Researcher: This site on BHMT offers a strand whose backbone needs hydrogen-bond partners, beside hydrophobic side chains that need shelter from water. How can a 64-residue minibinder satisfy both?

The target sequence is: MSSFCAAVSYRNNAKPFVHSQTEEGQKVNEAACDIARQVADEGDALVAGGVSQTPSYLSCKSETEVKKVFQQQLEVFMRKNVDFLIAEYFEHVEEAVWAVEALKASGKPVAATLCIGPEGDLHSVTPGECAVRLVKAGDDRF

The starting binder is: NPSSKRKVTIYVLDPDSPDPDKPRRIEMTVDENGVLHIDLDEIGFEIIVIIGDPERPFDIEFER

The two are predicted to dock like this:
Amino acid sequence: MSSFCAAVSYRNNAKPFVHSQTEEGQKVNEAACDIARQVADEGDALVAGGVSQTPSYLSCKSETEVKKVFQQQLEVFMRKNVDFLIAEYFEHVEEAVWAVEALKASGKPVAATLCIGPEGDLHSVTPGECAVRLVKAGDDRF
Amino acid sequence: NPSSKRKVTIYVLDPDSPDPDKPRRIEMTVDENGVLHIDLDEIGFEIIVIIGDPERPFDIEFER
């Protein structure tokens, strides 16, 4: 009935631990994808590659530097051929947009979630405007 | 009054809309197990903005 594996997979596959953009972090992400695929195959579920807010953004790093983190994570997900990508639990729409823009280069489906209240993200961007910006970031049309 | 289930709004790009500044809103219901089911083939590219009760989290399951 419900896919227990998909919920677990998409939430933490790339546990971005990603603090570390080191070889160790990449190996952890690869192992997580392998485990998620094994469990998903038992339940006919999907495997998600997920990214979330970064220390780089919180340290006021540039768009390029923040996107580099997401791009490095994406390399693992592409190598492991996850079924879709998710930018999840962002508190700033600006960062979430950068994540979606980086992830959509994969050609895989991309979803995004924000951890915000009715007053908006941490820069006071309203939930409706956040949704518009994120949908536009995922738009493949010319 | 009739709805006892938690509702969540998701936003997607409406493929038939000429205005990309007006994403389509879809209201969905979290099931009795706390899971929101999203069919990727039906929705296309998906952006989910969750405006909910912080004390009542839910899980998301993506399907095809």
């Amino acid at each position: 009935m419900s896919s227990f594996c998909a919920a677990v997979s998409y939430r933490n596959n790339a546990k971005p631990f990603v603090h570390s953009q080191t070889e160790e972090g990449q190996k952890v992400n690869e192992a997580a994808c392998d485990i998620a695929r094994q469990v998903a195959d038992e339940g006919d579920a999907l495997v998600a590659g997920g990214v979330s807010q970064t220390p780089s953004y919180l340290s006021c790093k540039s768009e390029t530097e923040v996107k580099k983190v997401f791009q490095q994570q994406l390399e693992v997900f592409m190598r492991k051929n996850v079924d879709f990508l998710i930018a999840e639990y962002f508190e700033h729409v600006e960062e979430a947009v950068w994540a979606v823009e980086a992830l959509k280069a994969s050609g895989k489906p991309v979803a995004a979630t924000l951890c915000i209240g009715p007053e908006g993200d941490l820069h006071s961007v309203t939930p409706g405007e956040c949704a518009v910006r994120l949908v536009k970031a995922g738009d493949d049309r010319f | 009054n009739p709805s006892s289930k938690r509702k969540v709004t998701i936003y997607v790009l409406d493929p038939d809309s000429p205005d990309p500044d007006k994403p389509r809103r879809i209201e969905m219901t979290v099931d009795e197990n706390g899971v929101l089911h999203i069919d990727l083939d039906e929705i296309g590219f998906e952006i989910i903005v969750i405006i909910g009760d912080p004390e009542r989290p839910f899980d998301i399951e993506f399907e095809r």

Modeller: The binder's fourth strand pairs with target V110 and A112, while binder F62 rests on target F84, I86 and A111. All structures and binding effects here are computed, not measured.

Researcher: What does G52->Q + E61->D do? Binder G52 has no stable contact, and E61 touches target S3.

Modeller: The modelled interface improves greatly, making this the current lead. Q52 forms backbone hydrogen bonds with target L114 and I116, while D61 only grazes R11. Glutamine probably favors an extended strand more than flexible glycine does, though neither mutation is tested alone.

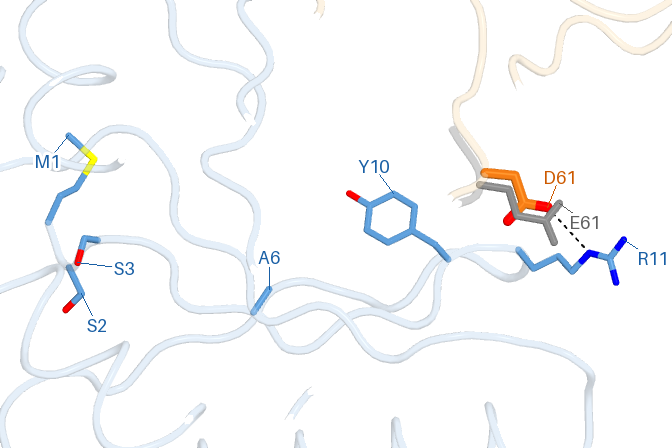
E61->D near target S3 and R11, with the old side chain gray, the new one orange and target residues blue. Here and below, any dashes link polar atoms that lie close in one sampled model; the description keeps to bonds found in a majority of the models.

Researcher: And L40->R + I48->W + I50->L + P54->L? L40 touches target F84, I48 and I50 pair with the target strand, and P54 covers C115 and I116.

Modeller: Predicted affinity decreases sharply, and no reliable binding arrangement emerges. Charge beside target F84 or a bulky tryptophan in the strand could be responsible.

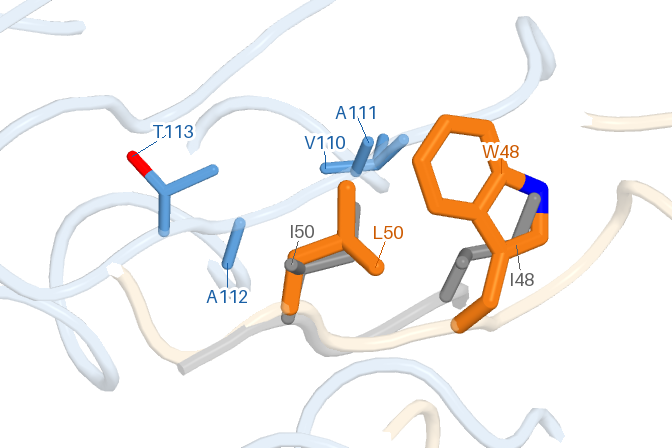
I50->L + I48->W beside target V110, A111, A112 and T113.

Researcher: What about D53->T + E63->Q? D53 brushes target I116, G117 and P118; E63 brushes L46.

Modeller: The predicted effect is strongly negative. Both replacements make only marginal contacts, and binder P54 loses target I116. The loop may shift, but these small changes explain little.

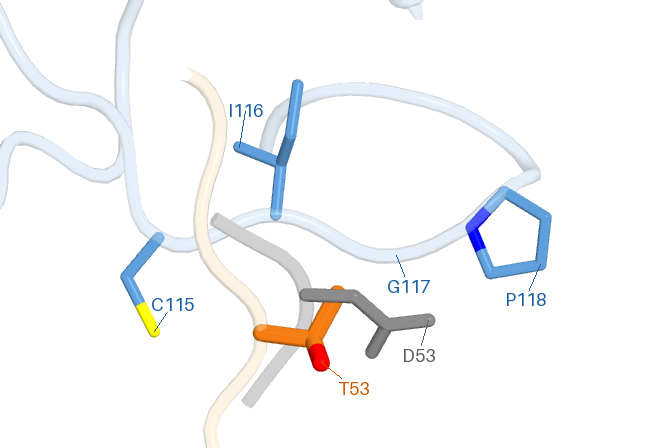
D53->T near target C115, I116, G117 and P118.

Researcher: Consider I47->N + D53->N + I60->A. I47 nestles among target V100, V110, V135 and G138, while the other two hardly reach the target.

Modeller: The modelled interface deteriorates badly, leaving the binder's placement uncertain. Polar asparagine is plausibly a poor match for that valine-rich patch.

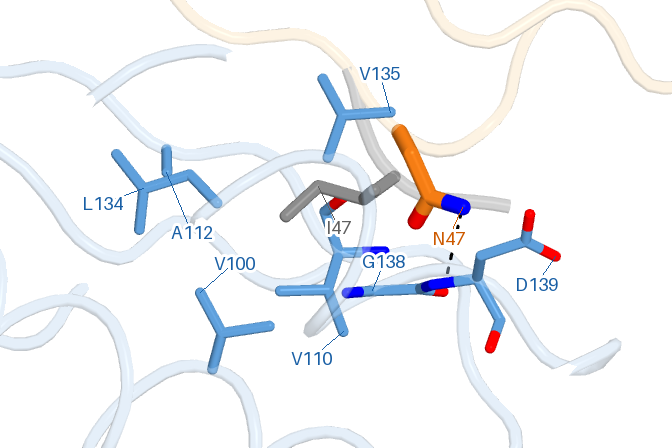
I47->N among target V100, V110, V135 and G138.

Researcher: How does Q52->S + D61->E fare? Q52 pairs with target L114 and I116, and D61 skims R11.

Modeller: There is a large decrease in predicted affinity. S52 keeps both pairings and adds a hydrogen bond to the backbone of target L114; E61 still skims R11. The contacts don't account for the loss.

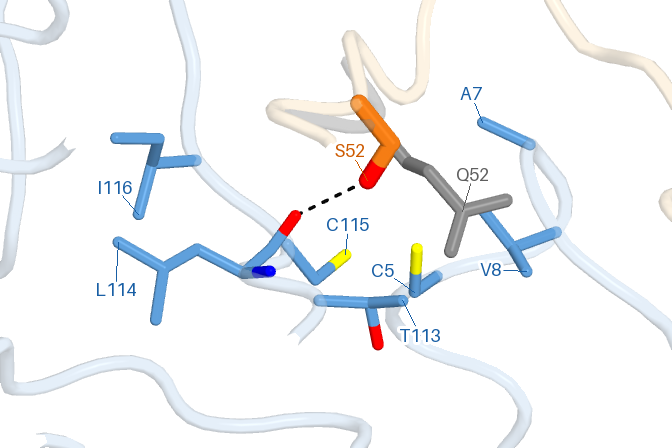
Q52->S beside target T113, L114 and I116.

Researcher: Take T9->I + P15->K + S17->T + I47->V. Of these, only I47 has steady contacts, in the target's valine-rich patch.

Modeller: Predicted affinity increases, and this becomes the current lead. V47 sits against target G138, T17's backbone hydrogen-bonds to R141, and binder P20 reaches D139. The loop may settle closer, but no single mutation can take the credit.

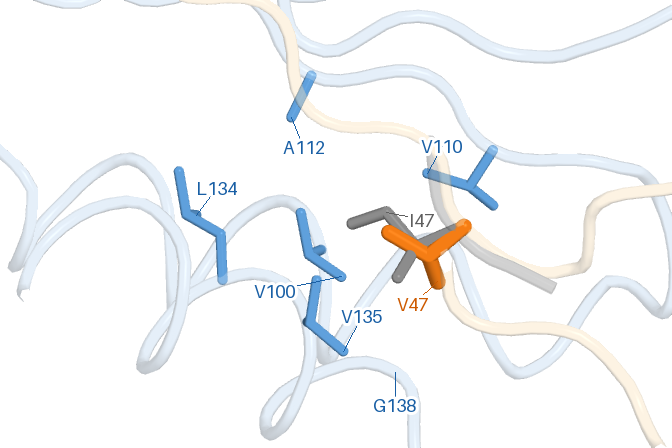
I47->V near target V100, V135 and G138.

Researcher: What follows from Y11->Q + L13->A + D53->P + R64->K? Y11 touches target A131, L13 spans V135, G138 and D139, D53 meets G117, and R64 touches L46 and forms a salt bridge with D83.

Modeller: The modelled interface deteriorates markedly. Q11 still touches target A131, but A13 retains only V135, P53 barely reaches I116, and K64 lacks the salt bridge. Thinner coverage of the target helix probably contributes.

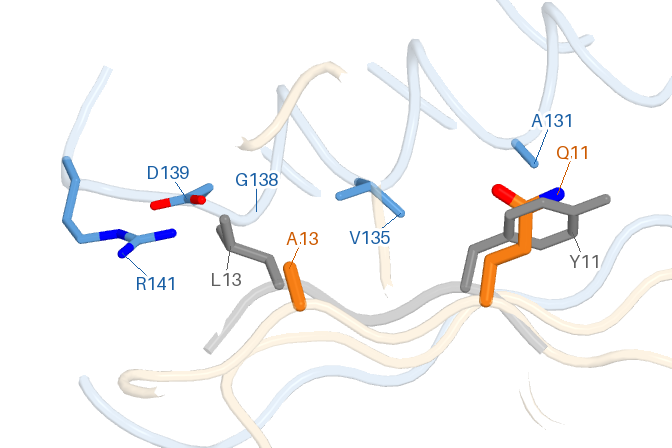
L13->A + Y11->Q facing target A131, V135, G138 and D139.

Researcher: And N1->G + I48->L? N1 has no lasting contact; I48 pairs with target V110 and A112 and leans on A111.

Modeller: Predicted affinity is essentially unchanged, so the current lead stays. L48 loses the contact with target A111 but preserves the backbone bonds, which may matter more here.

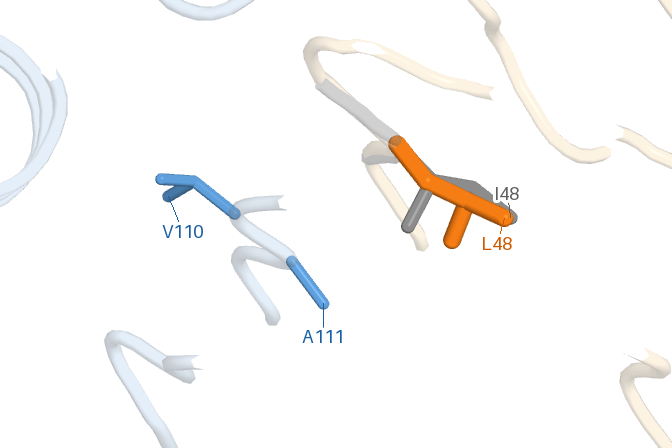
I48->L beside target V110 and A111.

Researcher: What about N1->G + L40->M + D41->N? Only L40 engages the target, at L46 and F84.

Modeller: The predicted effect is positive, and all three carry forward into the current lead. M40 keeps both contacts and adds target P109, while G1 and N41 stay off the interface. Methionine's longer, flexible chain is a plausible, though unisolated, cause.

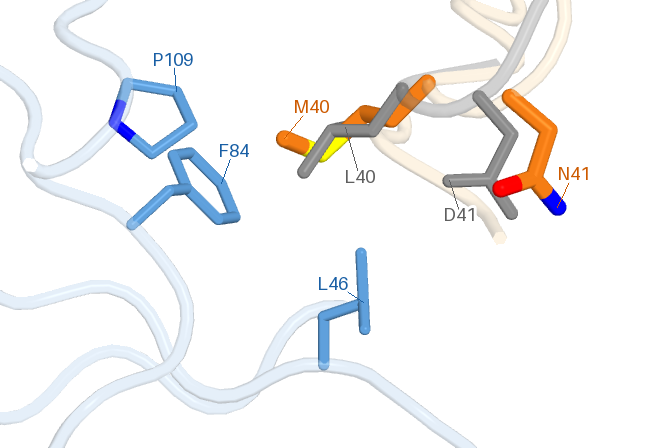
L40->M + D41->N with target L46, F84 and P109.

Researcher: Consider F45->S + V47->A + P54->V. F45 covers target P109 and V110, V47 touches K104 and G138, and P54 covers C115 and I116.

Modeller: Predicted affinity decreases steeply, with no dependable model of the complex. Shrinking residues 45 and 47 together likely removes too much hydrophobic surface.

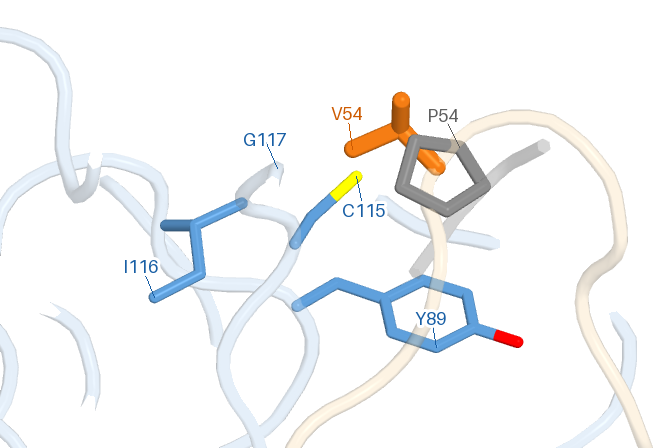
P54->V near target Y89, C115 and I116.

Researcher: How about P18->S + P23->I + Q52->S? P18 grazes target R141, and P23 touches V132 and V135. In the current lead, Q52 hydrogen-bonds to target T113 besides pairing with the strand.

Modeller: The predicted effect is heavily negative, despite new backbone bonds to target A7 and S9. S18 and I23 keep their predecessors' contacts, and S52 still pairs but misses T113. Serine may be too short there; losing two prolines could also loosen the loop.

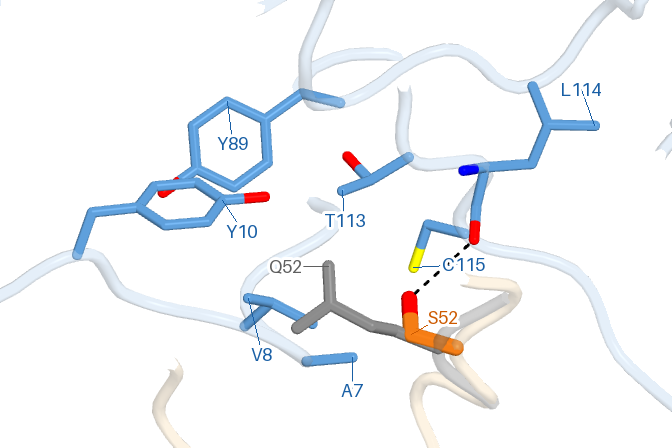
Q52->S near target T113, L114 and C115.

Researcher: Take P20->A + D21->P + F45->D + P54->L. P20 touches target D139, D21 forms a salt bridge with K136, F45 covers P109 and V110, and P54 covers C115 and I116.

Modeller: The modelled interface deteriorates severely. A20 loses contact, P21 trades the salt bridge for packing on target D139 and F142, D45 scarcely reaches P109, and L54 keeps only C115. Binder E46 also unpairs from target V110, suggesting that the strand frays without its aromatic neighbor.

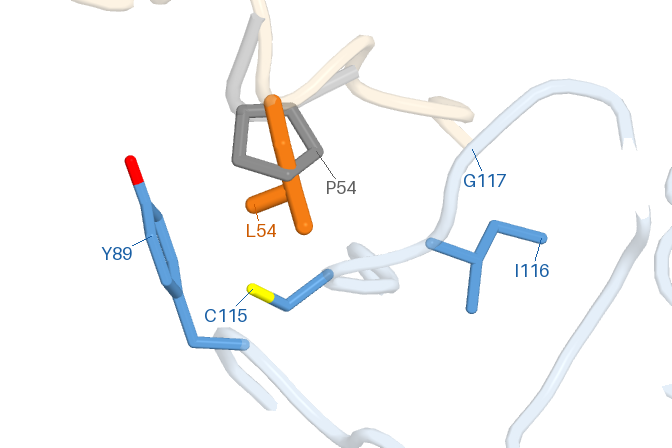
P54->L beside target C115, I116 and G117.

Researcher: What does T17->S + M40->L + V47->I + D61->E do? T17 bonds to target R141, M40 touches L46, F84 and P109, V47 meets K104 and G138, and D61 skims R11.

Modeller: Predicted affinity decreases substantially. S17 keeps its bond, I47 reaches target V100 and V135, and E61 meets F4, but L40 loses P109. Binder P20 and D21 also lose packing, so these reversions may unseat their loop.

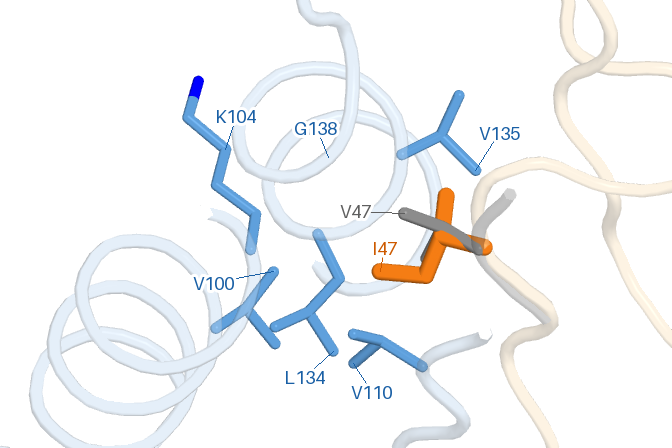
V47->I among target V100, K104, V135 and G138.

Researcher: And F45->G + Q52->K + P54->V? F45 rests on target P109 and V110, Q52 bonds to T113, L114 and I116, and P54 rests on C115 and I116.

Modeller: A large negative effect is predicted. V54 keeps both contacts, but G45 hardly touches target P109. K52 lies against T113 without a hydrogen bond and pairs only with L114. Both ends of the binder strand probably weaken.

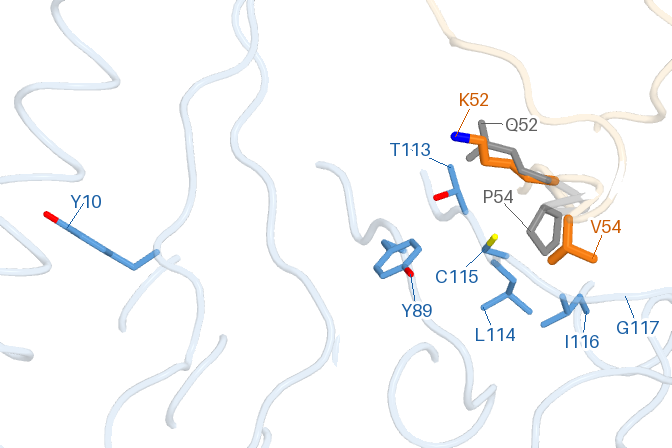
Q52->K + P54->V along target T113, L114, C115 and I116.

Researcher: What about F45->V + I60->M + F62->V? F45 covers target P109 and V110, I60 brushes T113, and F62 covers F84, I86 and A111.

Modeller: The modelled interface deteriorates drastically, and the binder finds no convincing position. Valine presumably cannot fill the space either ring leaves.

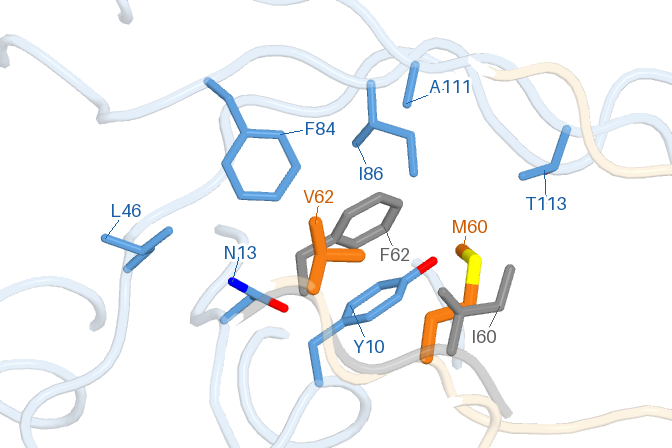
F62->V + I60->M near target F84, I86, A111 and T113.

Researcher: Consider M40->I + V47->A + D59->F + D61->E. M40 touches target L46, F84 and P109, and V47 touches K104 and G138. D59 has no steady partner, and D61 grazes R11.

Modeller: Predicted affinity decreases greatly, and the docking is too uncertain to read contacts. V47->A and D61->E each appear in other unfavorable combinations, making both suspects.

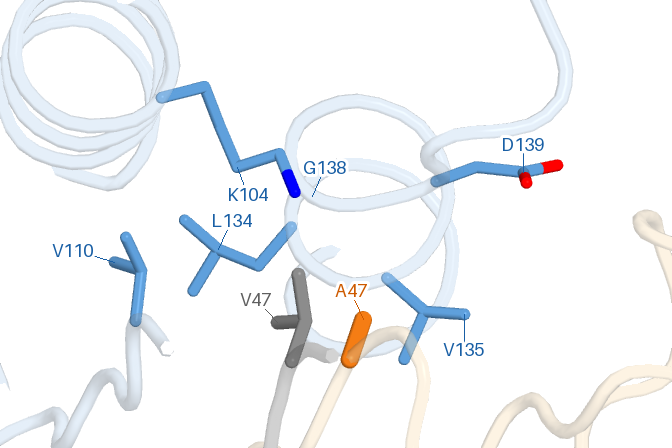
V47->A near target K104, V110 and G138.

Researcher: How does V47->G + I50->M + R64->N fare? V47 meets target K104 and G138, I50 pairs with A112 and L114, and R64 touches L46.

Modeller: The predicted effect is strongly negative, with no trustworthy bound structure. Replacing two beta-branched residues may destabilize the pairing strand.

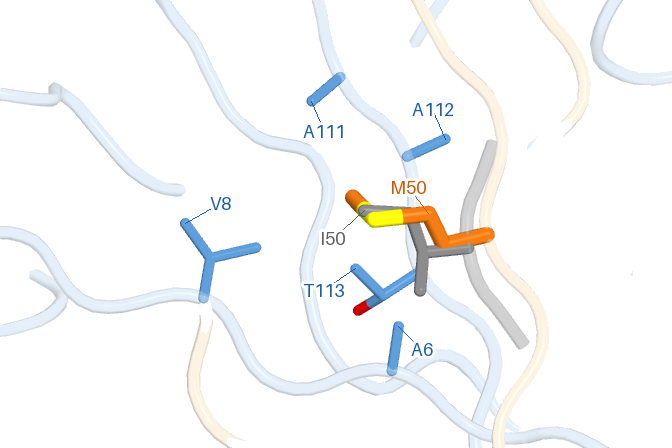
I50->M beside target A111, A112 and T113.

Researcher: Which design comes out best overall?

Modeller: The one completed by N1->G + L40->M + D41->N, which also carries G52->Q + E61->D and T9->I + P15->K + S17->T + I47->V. Its interface is confidently modelled, and its predicted affinity is far above the starting binder's.

Its sequence is: GPSSKRKVIIYVLDKDTPDPDKPRRIEMTVDENGVLHIDMNEIGFEVIVIIQDPERPFDIDFER

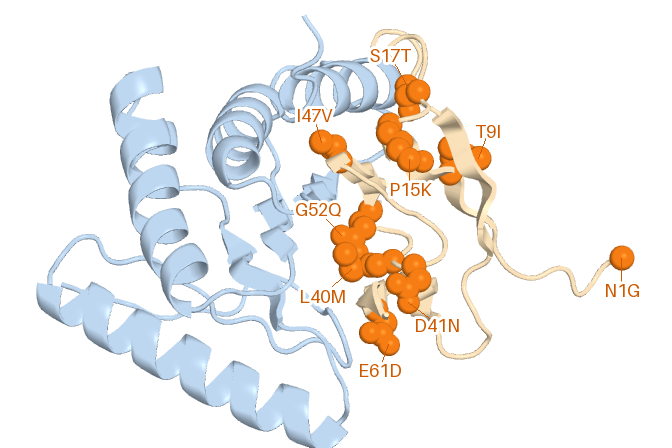
The final complex, with the target pale blue, the binder pale orange and side chains that differ from the start as orange spheres.

Researcher: So what does this target want from a binder?

Modeller: The predictions favor a binder strand whose residues 46, 48, 50 and 52 pair with the target backbone from V110 to I116. They favor beta-branched hydrophobic residues at 47 and 50, isoleucine or leucine at 48, and glutamine at 52 to reach target T113.

Around that strand, they favor binder F45 on target P109 and V110, F62 on F84 and I86, M40 bridging L46, F84 and P109, and P54 on C115 and I116. Binder Y11, L13 and P23 cover the target helix, with D21 supplying a salt bridge to target K136.

They disfavor shrinking the phenylalanines, tiny or polar residues at binder position 47, serine or lysine at 52, and replacing D53 or D61. Because every variant combines mutations, these preferences for individual positions remain inferences.